# Mutating a minibinder against HslJ

The target is the heat shock protein HslJ from Flavobacterium croceum.

Target sequence: MKYSVILTIAIVQITLLSCTKKITENNNTKNSTLTEMPKTIEDVSLLNGRKFMIVEINDTPISFDSENKKDKYIVHFYEKGRFSAMAGCNTLGGSYEQGEGNTISFSKILSTMMVCEDMKAERSFSTALAKVDNFTINNNVLVLRATTKILVKLQEIK

The starting design is a 65-residue minibinder: NSFFEDFSADELIELLIDLQEFMKDLKEYMKKNGADEQAIRMLYFLYKIYQEVKIELMKKYFNSQ

Computed backbone of the complex, before any changes:
Amino acid sequence: MKYSVILTIAIVQITLLSCTKKITENNNTKNSTLTEMPKTIEDVSLLNGRKFMIVEINDTPISFDSENKKDKYIVHFYEKGRFSAMAGCNTLGGSYEQGEGNTISFSKILSTMMVCEDMKAERSFSTALAKVDNFTINNNVLVLRATTKILVKLQEIK
Amino acid sequence: NSFFEDFSADELIELLIDLQEFMKDLKEYMKKNGADEQAIRMLYFLYKIYQEVKIELMKKYFNSQ
Repeated sequence: MKYSVILTIAIVQITLLSCTKKITENNNTKNSTLTEMPKTIEDVSLLNGRKFMIVEINDTPISFDSENKKDKYIVHFYEKGRFSAMAGCNTLGGSYEQGEGNTISFSKILSTMMVCEDMKAERSFSTALAKVDNFTINNNVLVLRATTKILVKLQEIK
Repeated sequence: NSFFEDFSADELIELLIDLQEFMKDLKEYMKKNGADEQAIRMLYFLYKIYQEVKIELMKKYFNSQ
């Protein structure tokens, strides 16, 4: 027996270009002044309260079976720009910000660091989240993109 | 020794505040929508991180005296 499973502390990732500047300005300005603006439709999260199953990462479908179950591939978008996710065995979560139109960014990402037999999907998913800058949603299918490149496809679940 | 050892006190304070807010947001979500397994797991994870950040911040305070 040459492997060990160690539950260790998550890594904080900051993924936005100049994200500290952007976050600071938004918190300072939006909370005090612009939350009253009539742009509430853009402020209404299209994702808030919705759950999605990851079905594809970087054009690679997830192969589900008795050992790789669907309930380990869930993304949950919460109120107030929070999210949680699994893409295998580790728990991942942080913040998302939906901007004008279909823009989105993920930030302040925390993850458990269990060593599991197959880490490929988790690593691909984490890497993809750092690059995502827009999304589309159609017929309960969520697609996360970097510019025109599809990084993650998800199917809404209920 | 700790992942957070290289963080400045200001960075730790900012992280601590965000962790508190995230945990609050999840508790409000679960009160409104019921406690599902993924939300509970996330809340437990955030609590563990919050405790470690707190410990590291206290270490920096003592070392600055």

All structures here are predicted, and each effect on binding is a judgment computed from the modelled interface, not a measurement.

The binder lays two helices against the target's strands and loops. On the first helix, Asp18, Asp25 and Glu28 pair with a basic patch formed by the target's Lys80, Arg82 and Lys108, with Phe22, Leu26 and Tyr29 packed alongside. On the second, Gln38 hydrogen-bonds to the strands, while Met42, Phe45 and Ile49 make nonpolar contacts.

## F45L and I49A

What happens when two hydrophobic residues on the second helix shrink? Phe45 rests on the target's Ala10, Leu110, Ser111 and Thr112, and Ile49 on its Ile9.

The mutant is predicted to bind far better and becomes the best design so far. Leu45 trades the target's Ala10 for Ile9 and Thr91, while Ala49 only grazes Ile9 and Leu110. Less bulk may let the helix settle more comfortably, though neither mutation can take sole credit.

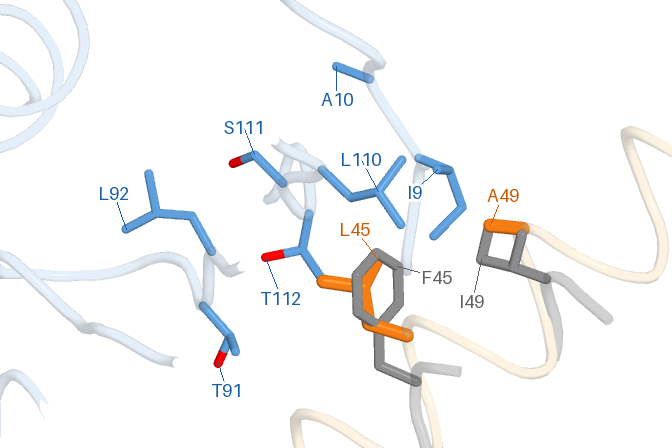
F45L and I49A near the target's Ile9, Thr91 and Leu110, with old side chains gray, new ones orange and target residues blue. In every panel, a dashed line is a polar contact in that particular model; the discussion ignores those that don't recur across predictions.

## Y44P

How does the second helix take a proline? The binder's Tyr44 lies against the target's Leu7.

Predicted binding is about the same, so Tyr44 stays. Pro44 makes no lasting contact, but new hydrogen bonds from the binder's Tyr29 and Asp36 to the target's His76 may offset the losses.

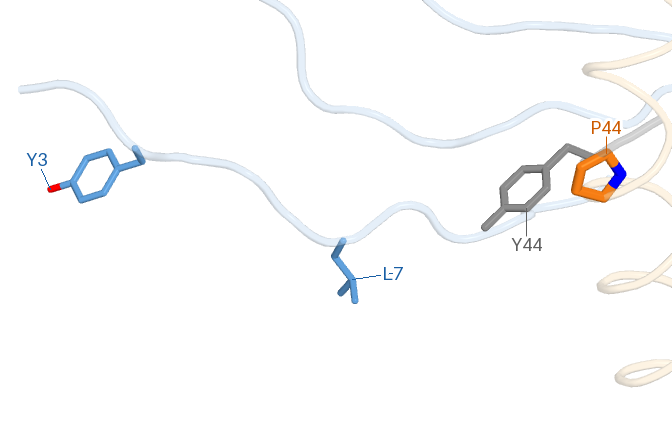
Y44P with the target's Tyr3 and Leu7.

## D25S and L46V

What if Asp25 becomes serine and Leu46 valine? The aspartate forms salt bridges with the target's Lys80 and Arg82, and the leucine brushes its Leu110.

The modelled interaction gets weaker, and both mutations are dropped. Neutral Ser25 merely rests on the target's Arg82, and the binder's Glu28 also loses its bridge to Lys80. Since Val46 touches what leucine did, lost charge pairing is the likelier cause.

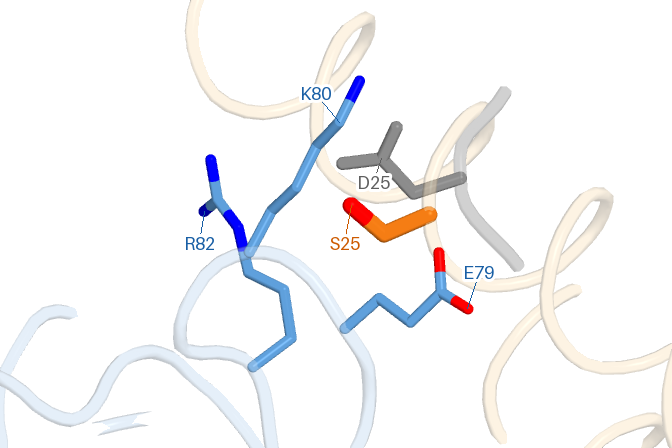
D25S with the target's Glu79, Lys80 and Arg82.

## E11F and L45Y

What do two added aromatic rings do? The binder's Glu11 has no regular partner, while Leu45 sits among the target's Ile9, Thr91 and Leu110 to Thr112.

The pair is strongly disfavored by the calculation. The model cannot place the binder reliably, so there are no contacts to show which mutation is responsible.

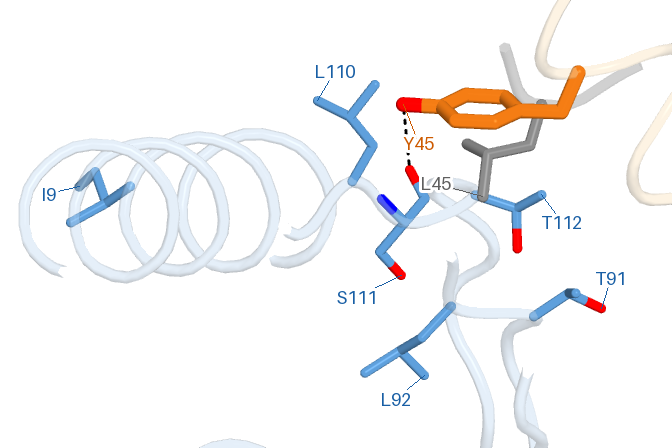
L45Y with the target's Ile9, Thr91 and Leu110.

## L45Y

How does tyrosine fare by itself in that same Leu45 site?

It is predicted to bind much more weakly. Tyr45 hydrogen-bonds to the backbone of the target's Ser111 but gives up Ile9 and Thr91. The site seems to suit a compact aliphatic side chain better than a ring, and this mutation could alone explain the previous result.

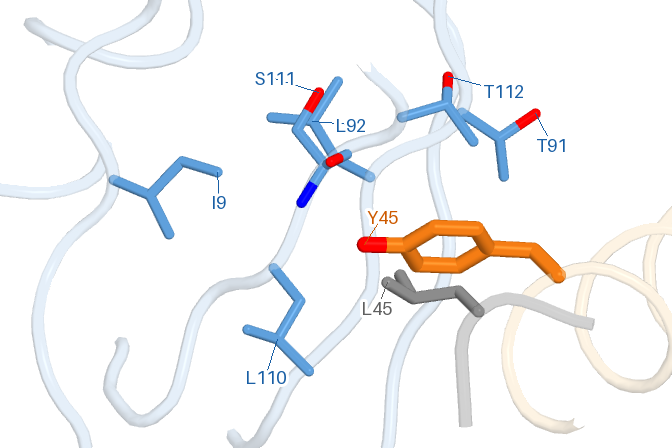
L45Y with the target's Thr91, Leu110, Ser111 and Thr112.

## E21Y

What about tyrosine on the first helix, where Glu21 just reaches the target's Arg82?

This is predicted to diminish binding sharply, and no dependable pose emerges. Losing negative charge near the basic patch, or adding bulk there, may be the reason.

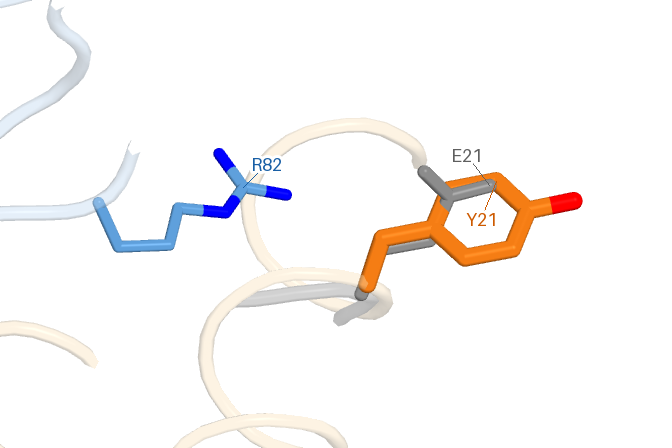
E21Y, overlaid on the earlier design's pose, with the target's Arg82.

## F3A and D25E

What comes of trimming Phe3 and lengthening Asp25? Phe3, in the binder's opening loop, covers the target's Ile9, Ala10 and Ile11, and Asp25 pairs with its Lys80 and Arg82.

The mutant is predicted to bind more tightly and is now the best design so far. Ala3 only skims the target's Ile11. Glu25 keeps the Arg82 bridge and still lies against Lys80, but the salt bridges to the target's Lys80 and Glu79 disappear. These contacts do not explain the gain, which cannot be assigned to either mutation.

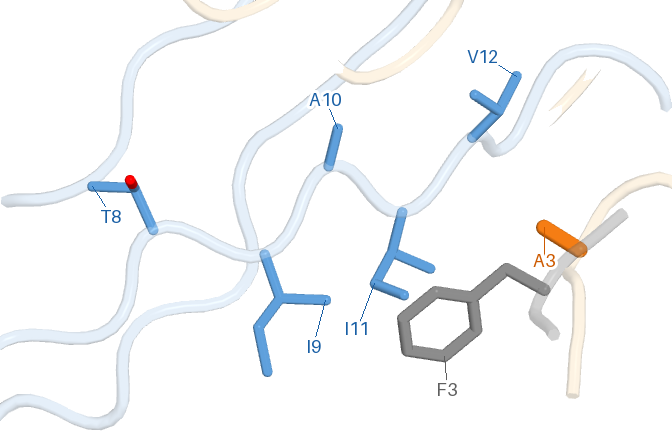
F3A with the target's Ile9, Ala10 and Ile11.

## A3W and F22Q

What if Ala3 becomes tryptophan and Phe22 glutamine? Ala3 has slight contact with the target's Ile11, while Phe22 lies over its Arg82 and Gly94.

The modelled interaction gets much weaker, with no reliable placement. Added bulk in the loop or the missing ring on the helix could be responsible.

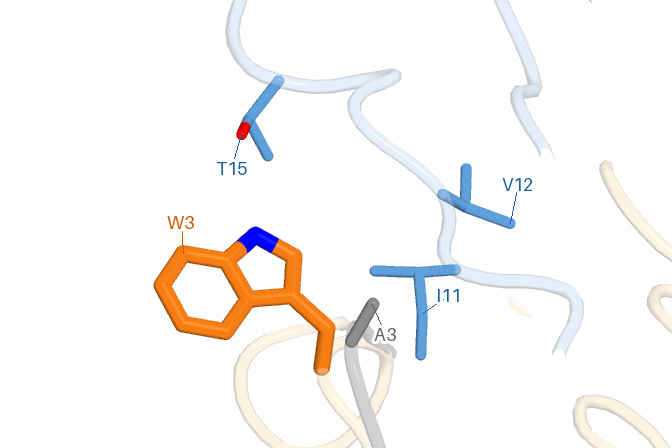
A3W, overlaid on the earlier design's pose, with the target's Ile11, Val12 and Thr15.

## E21D

Does it matter if the binder's Glu21, at the fringe of the target's Arg82, is shortened?

Predicted binding hardly changes, and Glu21 is retained. Asp21 makes the same glancing contact. Given the tyrosine result, a modestly sized acid seems to suit this spot, whatever its exact length.

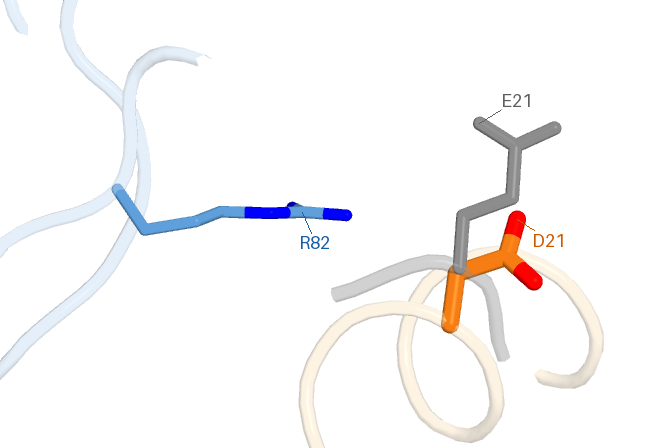
E21D with the target's Arg82.

## E25I and M42K

What follows when Glu25 turns hydrophobic and Met42 turns charged? Glu25 pairs with the target's Arg82, and Met42 nestles against its Ser84, Thr91 and Gly93.

The mutant is predicted to bind far worse and has no trustworthy pose. Isoleucine cannot form a salt bridge, and lysine would put a charge into a packed site, so either could do the damage.

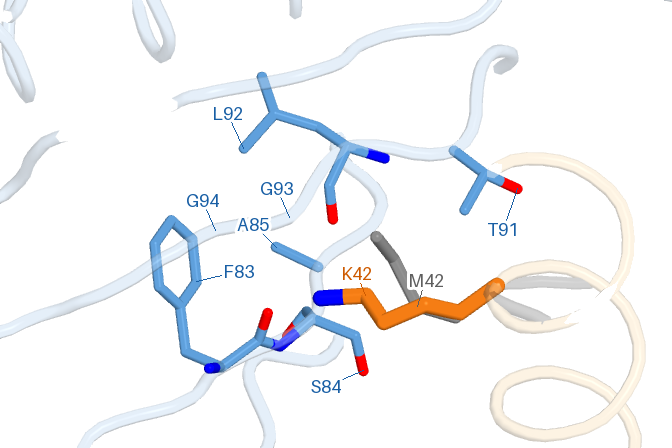
M42K, overlaid on the earlier design's pose, with the target's Ser84, Thr91 and Gly93.

## K48E

What does reversing the charge of Lys48 do? This second-helix residue has no consistent contact with the target.

The calculation is indifferent, and the mutation is not kept. Glu48 touches the target's Leu7, a nonpolar residue that offers its charge no partner.

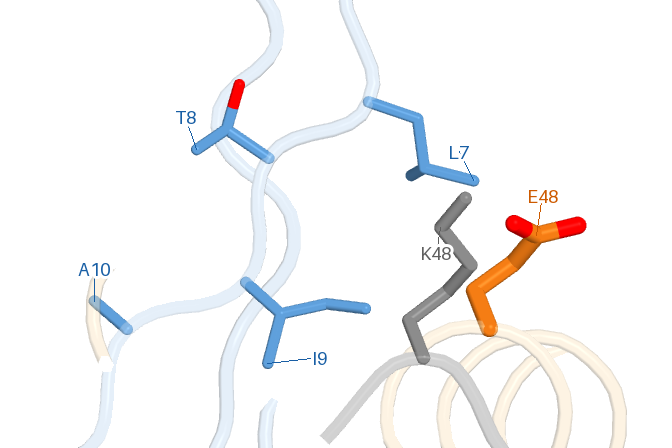
K48E with the target's Leu7, Thr8 and Ile9.

## E25R and Y44V

How do arginine at 25 and valine at 44 fare? Glu25 faces the target's Lys80 and Arg82, while Tyr44 makes no stable contact in this design.

Predicted binding falls steeply, and the pose is uncertain. Arg25 would probably be repelled by the basic patch. It is the main suspect, since position 44 tolerated even proline.

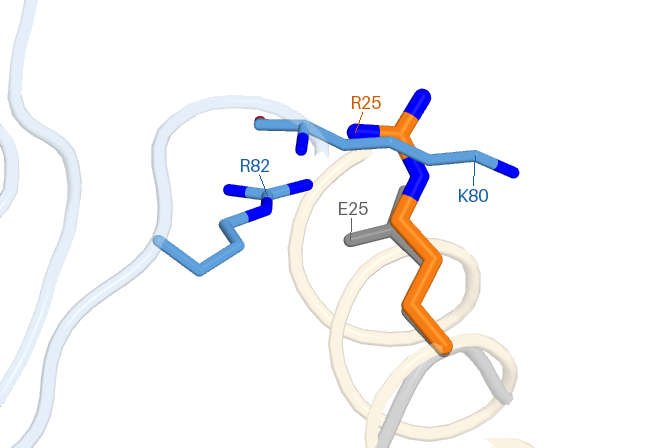
E25R, overlaid on the earlier design's pose, with the target's Lys80 and Arg82.

## F22Q

What does glutamine alone do in place of Phe22, which covers the target's Arg82 and Gly94?

It is heavily disfavored by the calculation, leaving no convincing pose. Glycine exposes a flat patch of strand surface that a ring can probably cover better than a flexible polar chain. This mutation is enough to account for the earlier result with A3W.

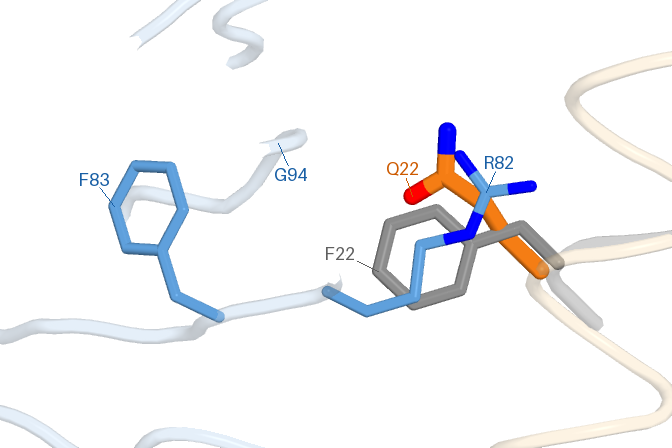
F22Q with the target's Arg82, Phe83 and Gly94.

## F4I and Q38R

What if Phe4 becomes isoleucine and Gln38 arginine? Phe4 has no steady partner here. Gln38 hydrogen-bonds to the backbone of the target's Ile74 and Ser84, and to the Ser84 side chain.

The mutant is predicted to bind much worse and cannot be placed with confidence. Glutamine's amide both donates and accepts hydrogen bonds, whereas arginine is longer and only donates. That makes Q38R the likelier cause, though it is not tested alone.

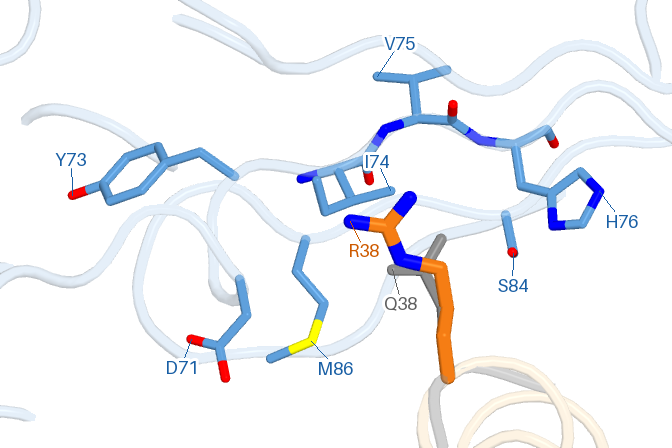
Q38R, overlaid on the earlier design's pose, with the target's Ile74, His76 and Ser84.

## K48A

What about alanine in place of the binder's unpartnered Lys48?

It is predicted to boost binding, and this mutant becomes the best design so far. Ala48 sits against the target's Val12. Because glutamate made no difference, the benefit probably comes from a small nonpolar side chain, and not simply from removing positive charge.

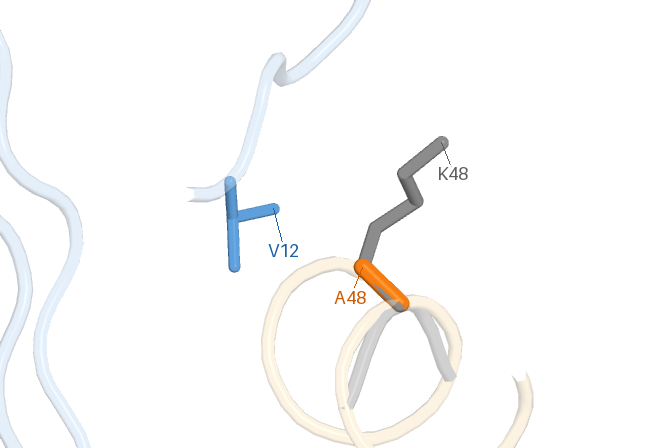
K48A, with the old binder overlaid on the new pose, beside the target's Val12.

## A35P

How does proline affect the loop between the helices, where Ala35 stays clear of the target?

Predicted binding holds level, so Ala35 stays. Pro35 also lacks a partner. The binder shifts and its Asp36 pairs with the target's Lys51, to no evident net benefit.

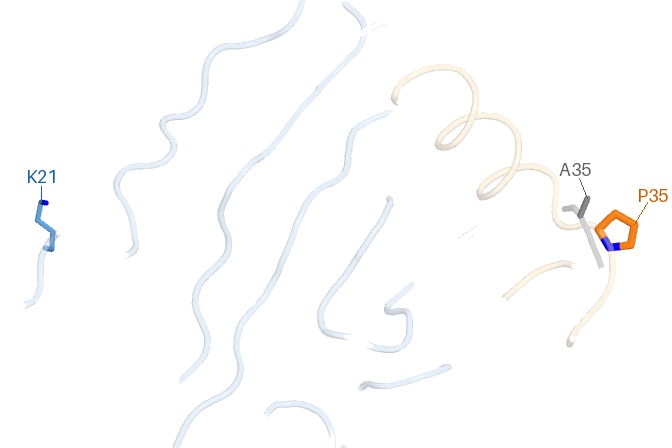
A35P with the target's Lys21.

## L19R and R41S

What happens when one arginine is added and another removed? Leu19 lightly touches the target's Leu110, and Arg41 leans on its Thr91, near the like-charged Lys72.

The modelled interaction becomes far weaker, and the binder moves. Ser41 hydrogen-bonds to the target's Thr91. Arg19 bonds to the backbone of the target's Lys108 but comes close to Arg82, and the binder's Leu45 and Ala49 lose some packing. Repulsion and disturbed packing may outweigh the new bonds.

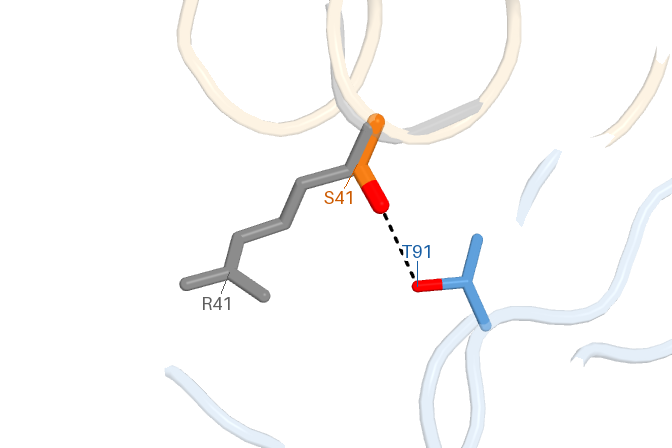
R41S, with the old binder overlaid on the new pose, beside the target's Thr91.

## E21D

With Ala48 in place, what does shortening Glu21 beside the target's Arg82 do?

The computed interaction is essentially unchanged, and Glu21 remains. Although the pose shifts, Asp21 still only brushes the target's Arg82, suggesting that either acid will serve.

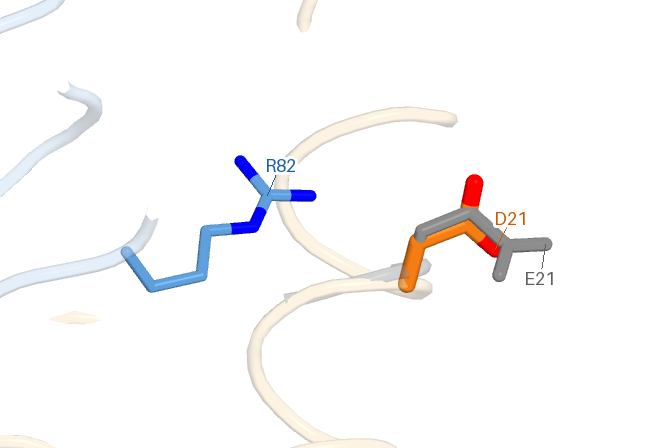
E21D next to the target's Arg82.

## D6G and Y44N

What if Asp6, in the opening loop, becomes glycine and Tyr44 asparagine? Neither has a persistent target contact.

The mutant is predicted to bind about as well and is not adopted. The new residues make no lasting contacts either, consistent with both lying outside the interface.

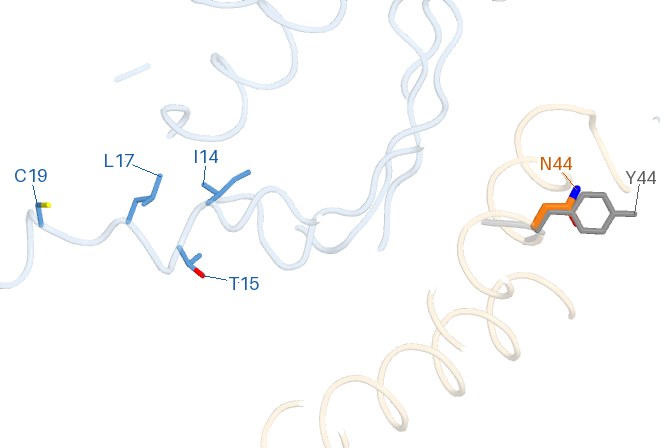
Y44N with the target's Ile14, Thr15 and Leu17.

## The resulting design

The best design overall carries F3A, D25E, F45L, K48A and I49A. It has a confidently modelled interface and is predicted to bind far better than the starting design.

Final sequence: NSAFEDFSADELIELLIDLQEFMKELKEYMKKNGADEQAIRMLYLLYAAYQEVKIELMKKYFNSQ

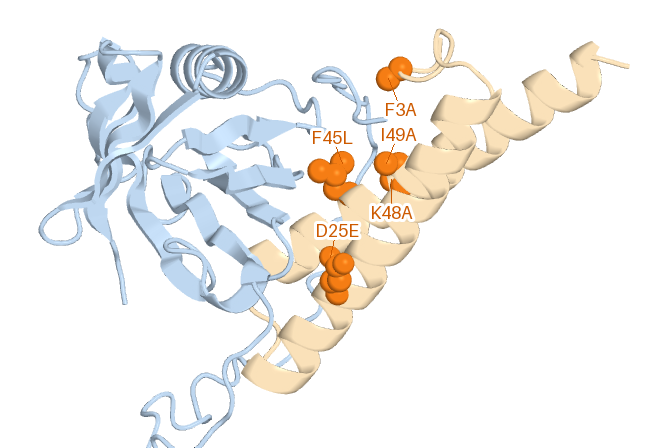
The whole final complex, with the target pale blue, the binder pale orange and side chains that differ from the start as orange spheres.

## What does HslJ want from a binder?

On the first helix, the predictions favor acids at 18, 21 and 25, facing the target's basic patch around Arg82, although Asp18 is never varied. They favor phenylalanine at 22, over the target's Arg82 and Gly94. Leu26 and Tyr29, also unvaried, pack against the target's Tyr78.

On the second helix, the favored design keeps Gln38 for hydrogen bonds to the target's Ile74 and Ser84, and uncharged Met42 against its Thr91 and Gly93. It has leucine at 45 and alanines at 48 and 49, fitting near the target's Val12 and Leu110. Binder positions 6, 35 and 44 appear tolerant.

The calculations disfavor tyrosine at 21 or 45 and glutamine at 22. From paired mutations, and so less certainly, they also argue against losing the acid at 25 or placing positive charge at 19, 25, 38 or 42.